The target is the TrfB transcriptional repressor protein domain-containing protein from Pseudomonadota.

Target sequence: MQPLADMYRLPEEDFIRVADQTRMKERSLQVAREVLVEGRGLSEVGERHGMKRQQVLAIRNRFFAEYLQSSMFPPKWVRATVCAPQDLLEKFMVEVEQERIKYFSQKEG

The binder is an antibody Fv, a heavy-chain and a light-chain variable domain, each numbered sequentially from its own first residue.

Starting design: VH: QVQLVQSGAEVKKPGASVKVSCKASGYGLSNRLIHWVRQAPGQRPEWMGWIFPVFNLTKYSQKFQDRVNLTRDTSASTVFMELINLRFEDTAIYYCIRDSDVPPWGQGTLVTVSS VL: EIVLTQSPLSLPVTLGQPASISCRSSQDLLHSYGIYLLNWFQQRPGQSPRRLIYKASNRASGVPDRFSGSGSGTDFTLRISRVEAEDIGVYYCMQDLSLTFTFGQGTRLEIK

The predicted pose of the binder on its target:
């Protein structure tokens, strides 16, 4: 739950690159930026913009889906930063890449 | 259909400043990344900076950071590039660019710096 | 700063023959999984530059299929399979990896 919220953070340059391509309106972009770039909580942002938490969540998810698509990631993937033994990370990264290849080579079925 | 339209050519003296406007026909620029690039005669294009108007975010080339200012109007429908303390080598065509569009470049604004 | 170095700087070509232009970057241009942020532009005399290729190998809309881009990492190539008279102009590679633009020196393509 809380670790998942941190997995939706974006660097500002990645946000701008996606925002330039989207058809989302200015208010939704401001909401998305506050959540994804500034790391503000969903309820906090909702109060700032007169929106329910679920509306803020929908905006975040819509924007993040566009980020995943434009960056050649499968849908519903997330970002994470970890500190771990090198060998474990290397094995994990191989598995992650295999899943990415599988998705993009196999869109049917 | 969106086209970037820039203000007309300018003739300036050394030490003066120039402000070039860029506007999209039909739609606003508020949620679009607008780059500015210039090209002096016979030279490669040089990137000057970008503005993302909705958040009033800017980034400048190290070469120009002390002399260029990128701004927007209140509605964020027009963006501006101001270059101060003009020198002879600033004679160039200045372009605004909306990288995601076709065509992505404005028509260009010739700025001539002469005594 | 990312530096792009083109070769050759001048390229005389006979009509109907192939042409090839090289661009080398001082840094890897990988953005994400197989996406390299390297562009090729064509500038005809008296005109603004026109994008031919984006993301190293994708032709922009309306660009003839005689133009192709290839490469990865730091080394990229623009190819014209059969040069036509309207291809005269200057060709630039450009990178936009950190939302900043750097252009190569340009390659002047001329018909012999």
């Amino acid at each position: 739950m809380q670790p998942l919220a941190d997995m939706y953070r974006l660097p500002e340059e990645d946000f701008i690159r996606v925002a330039d391509q989207t058809r989302m309106k200015e208010r939704s972009l401001q909401v998305a930026r506050e959540v994804l770039v500034e790391g503000r909580g969903l309820s906090e942002v909702g109060e700032r913009h007169g929106m329910k938490r679920q509306q803020v969540l929908a905006i975040r998810n819509r924007f993040f889906a566009e980020y995943l698509q434009s960056s050649m990631f499968p849908p519903k993937w997330v970002r994470a930063t970890v500190c771990a033994p090198q060998d474990l990370l290397e094995k994990f990264m191989v598995e992650v890449e295999q899943e990415r290849i599988k998705y993009f080579s196999q869109k049917e079925g | 259909q969106v086209q970037l339209v820039q203000s007309g050519a300018e003739v300036k003296k050394p030490g003066a400043s120039v402000k070039v406007s860029c506007k999209a026909s039909g739609y606003g620029l508020s949620n679009r990344l607008i780059h500015w690039v210039r090209q002096a005669p016979g030279q490669r294009p040089e990137w000057m900076g970008w503005i993302f108007p909705v958040f009033n975010l800017t980034k400048y080339s190290q070469k120009f950071q002390d002399r260029v200012n990128l701004t927007r109007d209140t509605s964020a429908s027009t963006v501006f590039m101001e270059l101060i303390n003009l020198r002879f080598e600033d004679t160039a065509i200045y372009y605004c660019i909306r990288d995601s569009d076709v065509p992505p470049w404005g028509q260009g604004t010739l700025v001539t710096v002469s005594s | 700063e990312i530096v792009l170095t083109q070769s050759p700087l001048s390229l005389p070509v006979t009509l109907g023959q192939p042409a090839s232009i090289s661009c080398r970057s001082s840094q890897d241009l990988l953005h994400s999984y197989g996406i390299y942020l390297l562009n090729w532009f064509q500038q005809r005399p008296g005109q603004s530059p026109r994008r031919l290729i984006y993301k190293a190998s994708n032709r922009a809309s309306g660009v003839p299929d005689r133009f192709s881009g290839s490469g990865s990492g730091t080394d990229f190539t623009l190819r014209i399979s059969r040069v036509e008279a309207e291809d005269i102009g200057v060709y630039y590679c450009m990178q936009d990896l950190s939302l900043t633009f750097t252009f190569g020196q340009g390659t002047r393509l001329e018909i012999k």

Everything here is computed, not measured: the complexes are models, and the effects on binding are predictions read from those modelled interfaces.

The starting design sits mainly on target helices, with a loop around the target's T22, M24 and K25 at one edge. On the heavy-chain, S30 hydrogen-bonds to the target's E26, while the side chains of N31 and R32 hydrogen-bond to target backbone, N31 at M24 and R32 at D20 and T22. L33, W50 and F52 pack against the target's I16, F55 lies among F15, L29, Q30 and R33, and K59 forms a salt bridge with E13. On the light-chain, L99 packs on the target's E13, I16 and R17, the backbones of D96 and L97 hydrogen-bond to R17, and Y33 packs on F73, E97 and R100.

### Mutant 1: heavy-chain R32F and L57Y

This mutant pairs heavy-chain edits R32F and L57Y, and its predicted affinity falls steeply. The current lead remains the starting design. There, the R32 side chain hydrogen-bonds to the backbone of the target's D20 and T22, while L57 only grazes E12, I16 and R33. Neither new side chain is placed with confidence. Phenylalanine cannot form hydrogen bonds through its side chain, which may explain part of the fall, though L57Y could contribute too.

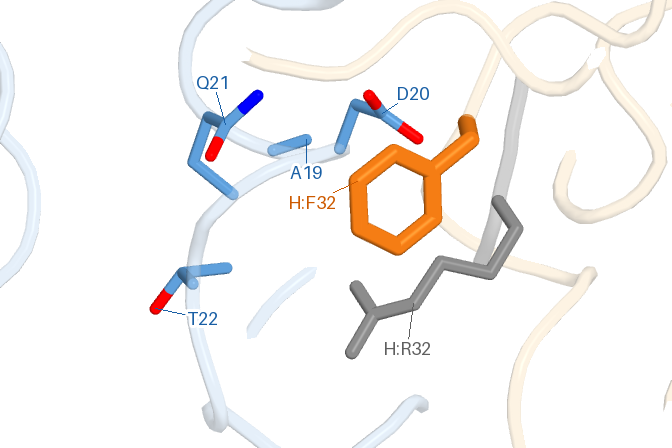
Heavy-chain R32F laid onto the earlier design's pose, with the old side chain gray, the new one orange, and the target's A19, D20, Q21 and T22 blue. The close-ups each come from a single predicted structure, whose polar contacts are dashed; the text follows the consensus of the predictions, so the two can differ.

### Mutant 2: heavy-chain S30N with light-chain Y33P

Heavy-chain S30N and light-chain Y33P come together here, and predicted affinity rises. Both edits carry forward into the current lead. S30 had hydrogen-bonded to the target's E26 and packed against it; N30 makes no lasting contact in this model. Y33 had packed on the target's F73, E97 and R100, and the smaller P33 keeps F73 and R100. Heavy-chain F55 also gives up its packing on Q30. On paper the interface loses contacts, so they don't explain the gain, nor do they show which edit brings it.

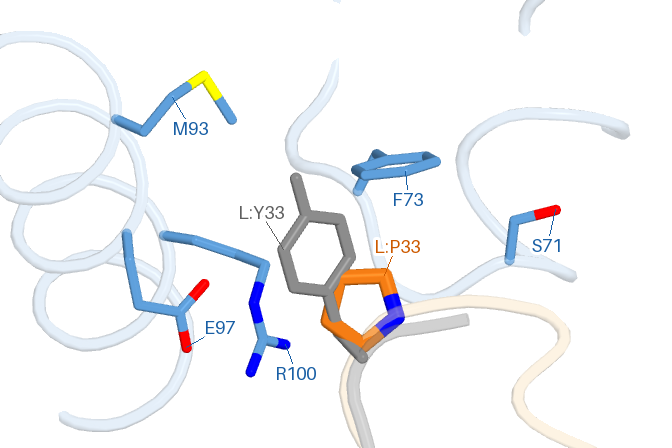
Light-chain Y33P beside the target's S71, F73, M93, E97 and R100.

### Mutant 3: light-chain L37I and D96W

The edits are light-chain L37I and D96W, and there is a large drop in predicted affinity. The current lead is unchanged. In it, L37 merely brushes the target's R17, while D96 hydrogen-bonds to R17 through its own backbone. The model places neither I37 nor W96 confidently. D96W swaps a small acidic side chain for a large neutral one beside a basic arginine, a plausible reason for the fall, but the pairing leaves the share of each edit open.

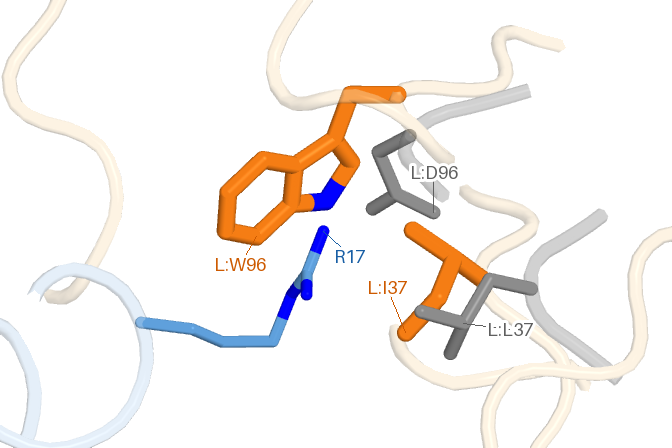
Light-chain D96W and L37I near the target's R17.

### Mutant 4: heavy-chain N31A and V54Y

With heavy-chain N31A and V54Y in place, predicted affinity is far lower, and the current lead stands. Its N31 lies loosely near the target's A19, M24 and L29, and its V54 packs on E26 and Q30. Both replacements lack a trustworthy position. Tyrosine is much larger than valine and may not fit the space at 54, although the loss of asparagine's polar group at 31 could matter as well.

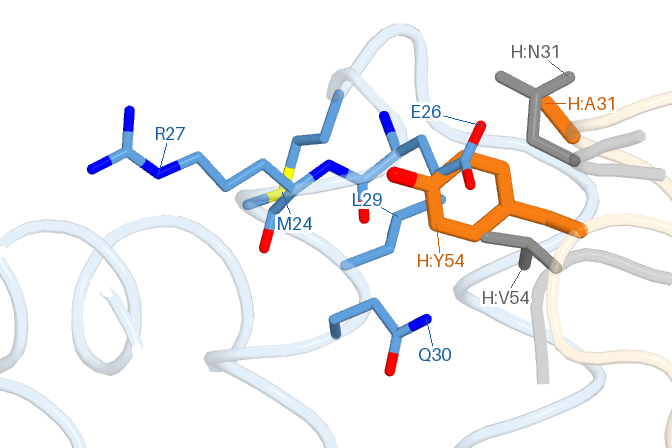
Heavy-chain N31A and V54Y laid onto the earlier design's pose, with the target's M24, E26, R27, L29 and Q30.

### Mutant 5: heavy-chain D99N with light-chain L30Q

This mutant carries heavy-chain D99N and light-chain L30Q. Predicted affinity rises, and both edits join the current lead. Neither position has a lasting target contact before or after. The one change listed at the interface is elsewhere: the side chain of heavy-chain N31 now hydrogen-bonds to the backbone of the target's M24. That bond may help, but nothing ties it to either edit, so the gain stays largely unexplained.

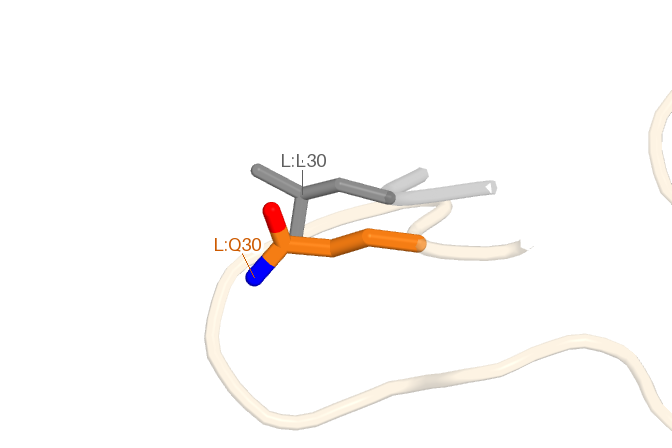
Light-chain L30Q, with no target residue close enough to be drawn.

### Mutant 6: heavy-chain R32A with light-chain S98G

Heavy-chain R32A and light-chain S98G lower the predicted affinity, so the current lead holds. Its R32 side chain hydrogen-bonds to the backbone of the target's T22; A32 just grazes D20. At light-chain 98, serine skims R17 and glycine skims E13 and R17. Nearby, N31 shifts its hydrogen bond from the backbone of M24 to that of T22, F52 loses D20, and V54 loses Q30, while F55 gains Q30 and light-chain I35 gains S71. Alanine is too short and nonpolar to replace arginine's hydrogen bond, which probably accounts for some of the decline.

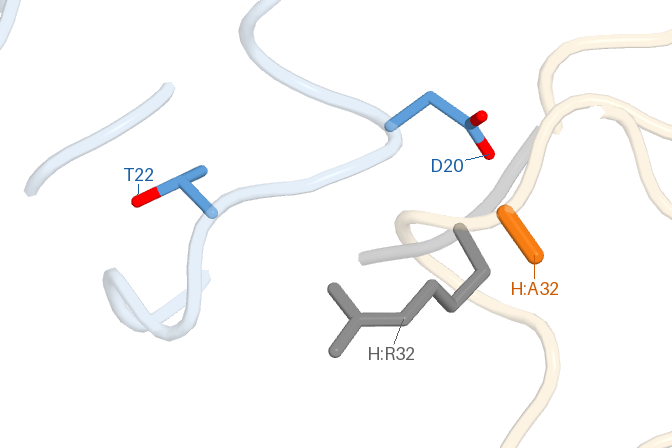
Heavy-chain R32A beside the target's D20 and T22.

### Mutant 7: heavy-chain N31H with light-chain P33W

Combining heavy-chain N31H with light-chain P33W gives a fall in predicted affinity, and the current lead is kept. N31 had hydrogen-bonded to the backbone of the target's M24, whereas H31 sits loosely near A19, E26 and L29. On the light-chain, P33 had packed on F73, and W33 packs on both F73 and F104. The added aromatic contact does not rescue the mutant; the lost hydrogen bond at 31 is one likely reason.

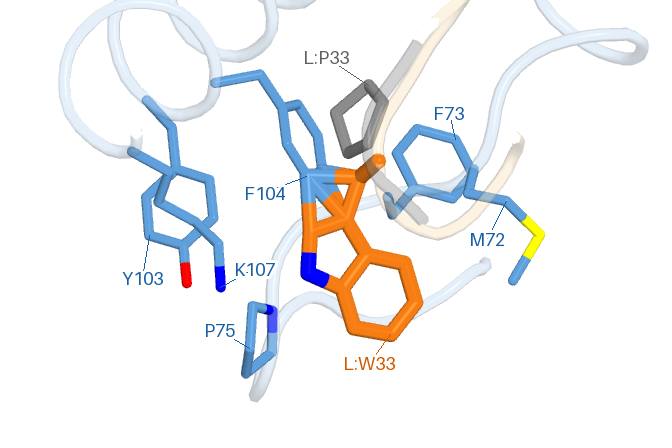
Light-chain P33W, with the old binder laid onto the new pose, near the target's M72, F73, P75, Y103, F104 and K107.

### Mutant 8: heavy-chain F52R with light-chain I35Q

Here heavy-chain F52R is joined by light-chain I35Q, and predicted affinity drops sharply. The current lead stays put. Its F52 packs on the target's I16, A19 and D20, while I35 has no lasting contact. Neither R52 nor Q35 settles into a dependable position. A charged arginine suits the nonpolar surface of I16 and A19 poorly, so F52R is the likelier source of trouble, though it isn't tested alone.

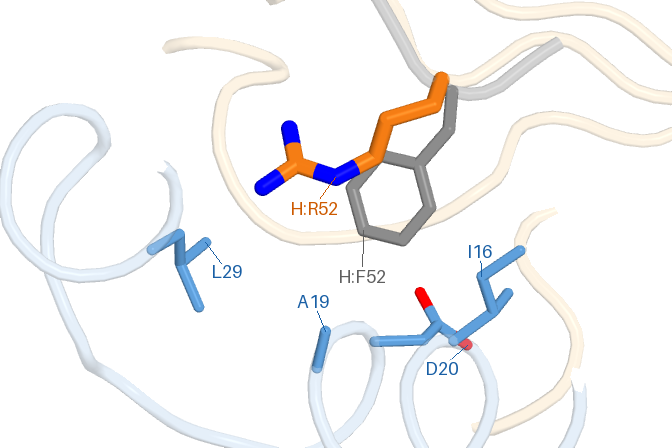
Heavy-chain F52R laid onto the earlier design's pose, with the target's I16, A19, D20 and L29.

### Mutant 9: heavy-chain R32W with light-chain L97T

The edits are heavy-chain R32W and light-chain L97T; predicted affinity falls, and the current lead continues. R32 loses its hydrogen bond to the backbone of the target's T22, and W32 makes only slight contact with D20. Light-chain 97 keeps its backbone hydrogen bond to R17 despite the new side chain. Heavy-chain N99 even gains a backbone hydrogen bond to Q21. The loss at 32 may outweigh that gain, since tryptophan's bulk does not restore the bond to T22.

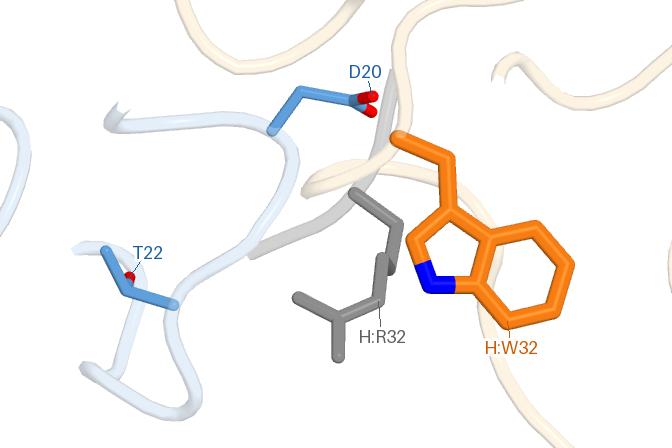
Heavy-chain R32W beside the target's D20 and T22.

### Mutant 10: heavy-chain F52I and F55L

Two heavy-chain phenylalanines change together, F52I and F55L, and predicted affinity plunges. The current lead is retained. In it, F52 packs on the target's I16, A19 and D20, and F55 on F15, L29 and R33. Neither smaller side chain has a confident placement. Both edits stay nonpolar, so greasiness alone seems insufficient; the size and flat aromatic shape of phenylalanine may be what is missed at one or both positions.

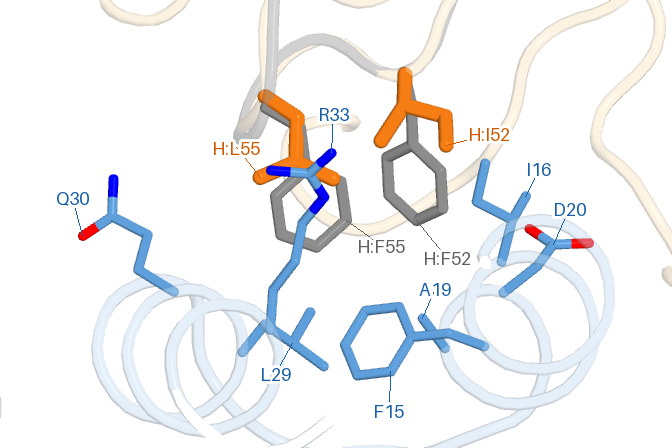
Heavy-chain F55L and F52I laid onto the earlier design's pose, with the target's F15, I16, A19, D20, L29, Q30 and R33.

### Mutant 11: heavy-chain L57W and S100L

Heavy-chain L57W and S100L bring a large fall in predicted affinity, leaving the current lead as it was. W57 packs firmly on the target's E12, I16 and R33, which L57 only grazed. L100 loses the light touch that S100 had on Q21. F55 gains Q30, but F52 loses D20 and V54 loses Q30. Tryptophan's bulk may disturb its neighbors, yet the contacts don't fully account for so large a fall.

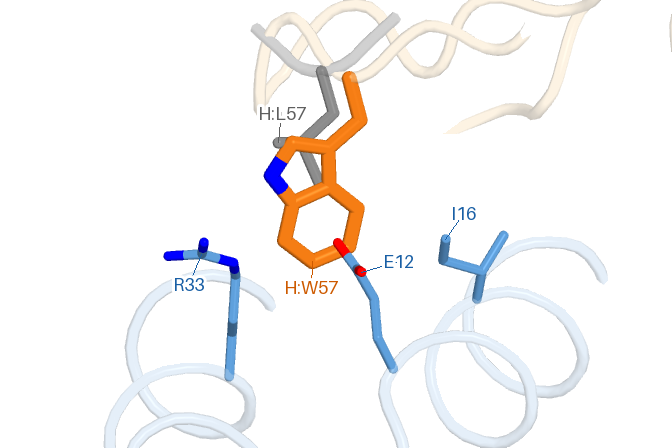
Heavy-chain L57W against the target's E12, I16 and R33.

### Mutant 12: heavy-chain F52N and S100A

Heavy-chain F52N and S100A make up this mutant, whose predicted affinity is much lower. The current lead remains. F52's packing on the target's I16, A19 and D20 gives way to an asparagine without a reliable position, and A100 is equally uncertain where S100 had brushed Q21. Asparagine is smaller and polar, a poor substitute for an aromatic ring against I16, though S100A may also play a part.

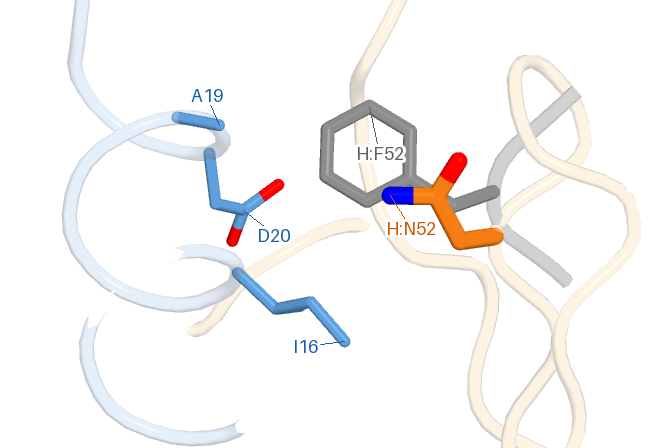
Heavy-chain F52N near the target's I16, A19 and D20.

### Mutant 13: heavy-chain W50I with light-chain L99D

Heavy-chain W50I and light-chain L99D together cut predicted affinity heavily, and the current lead persists. W50 packs on the target's I16, and L99 on E13, I16 and R17, so both edits strike the same patch. Neither replacement is modelled with confidence. Aspartate puts a negative charge where a nonpolar side chain met I16 and acidic E13, a likely penalty, but the loss of W50 cannot be separated from it.

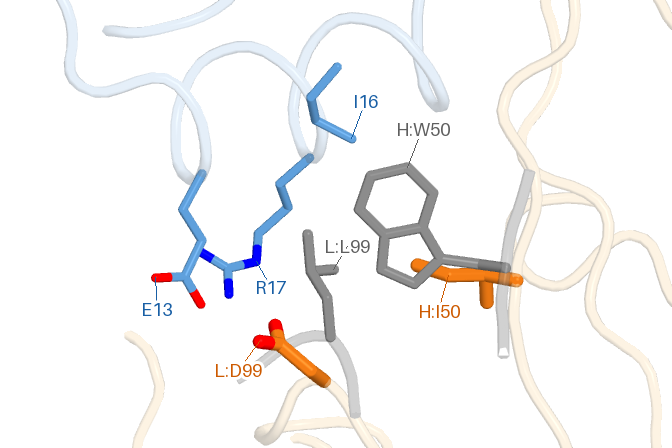
Light-chain L99D and heavy-chain W50I around the target's E13, I16 and R17.

### Mutant 14: light-chain H31L and S98H

Light-chain H31L and S98H are introduced together, and predicted affinity rises; both become part of the current lead. H31 had only skimmed the target's S71, while L31 packs on R17. S98 had skimmed R17, while H98 hydrogen-bonds to E13 and packs against it. Heavy-chain F55 also gains A19, though P33 loses F73. Histidine's larger polar side chain suits an acidic neighbor and may drive some of the gain, with L31 possibly sharing it.

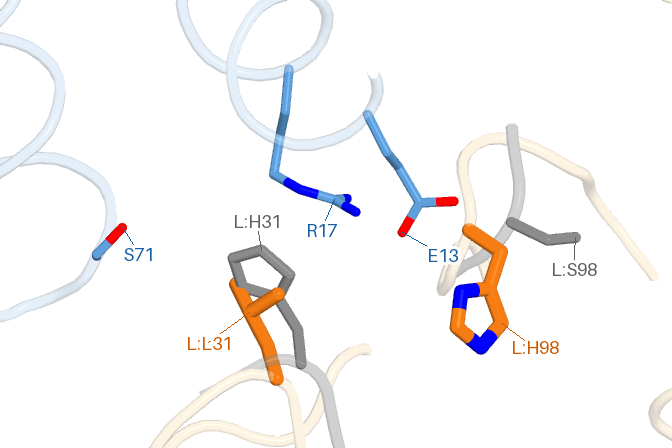
Light-chain H31L and S98H beside the target's E13, R17 and S71.

### Mutant 15: heavy-chain N31D with light-chain L99G

With heavy-chain N31D and light-chain L99G, predicted affinity falls, and neither edit is adopted. N31's hydrogen bond to the backbone of the target's M24 disappears, leaving D31 loosely near A19, M24, K25, E26 and L29. G99 loses L99's packing on E13, I16 and R17. R32 also drops its bond to the backbone of T22, and F55 trades A19 for I16, while light-chain S32 gains S71 and P33 gains F73. Glycine has no side chain to fill the space leucine held, which probably contributes.

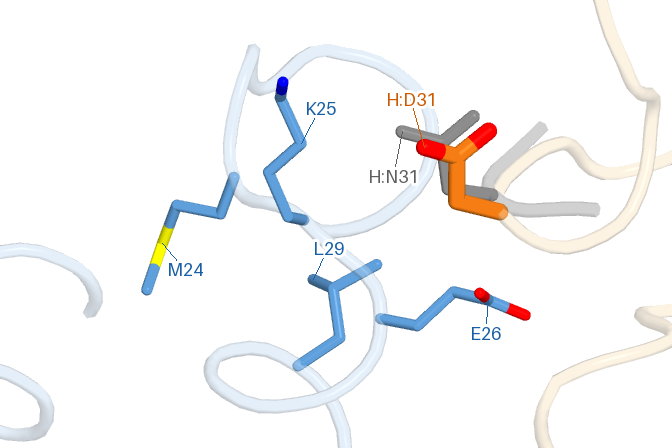
Heavy-chain N31D near the target's M24, K25, E26 and L29.

### The final design

The overall best is mutant 14, with heavy-chain S30N and D99N and light-chain L30Q, H31L, Y33P and S98H. Its predicted affinity is far above that of the starting design, though confidence in the modelled interface is only moderate.

Final design: VH: QVQLVQSGAEVKKPGASVKVSCKASGYGLNNRLIHWVRQAPGQRPEWMGWIFPVFNLTKYSQKFQDRVNLTRDTSASTVFMELINLRFEDTAIYYCIRNSDVPPWGQGTLVTVSS VL: EIVLTQSPLSLPVTLGQPASISCRSSQDLQLSPGIYLLNWFQQRPGQSPRRLIYKASNRASGVPDRFSGSGSGTDFTLRISRVEAEDIGVYYCMQDLHLTFTFGQGTRLEIK

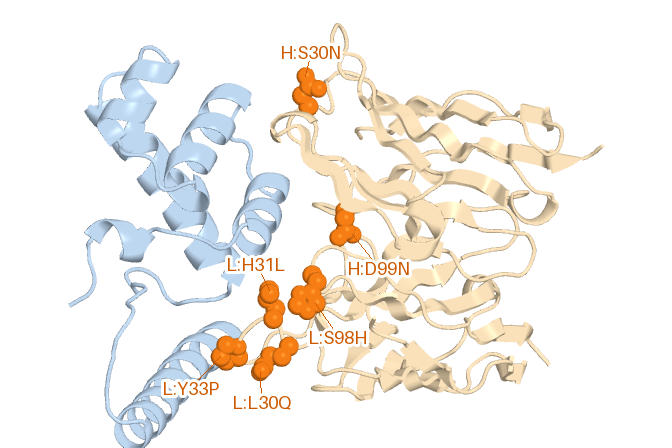
The whole final complex, with the target pale blue, the binder pale orange, and the side chains that differ from the start shown as orange spheres.

### What this target wants from a binder

The predictions favor an aromatic, nonpolar heavy-chain core over the target's I16 and its neighbors. F52 is the clearest case: arginine, isoleucine and asparagine all accompany large falls, each with a partner edit. F55 and W50 are best kept aromatic too, though each is tested once and never alone. Light-chain L99 completes this patch, where a nonpolar side chain with some bulk looks better than aspartate or glycine.

At the loop edge, the predictions favor polar side chains that reach target backbone: heavy-chain R32 toward T22 and N31 toward M24. Phenylalanine, alanine and tryptophan all do worse at 32, as do alanine, histidine and aspartate at 31, always in pairs. Extra bulk at heavy-chain 54 or 57 is best avoided, as is tryptophan at light-chain 96.

Light-chain 98 seems to suit histidine facing the target's E13, with leucine at 31 against R17, but those edits arrive together. Proline at light-chain 33 goes with a gain and tryptophan there with a loss, for reasons the contacts leave unclear.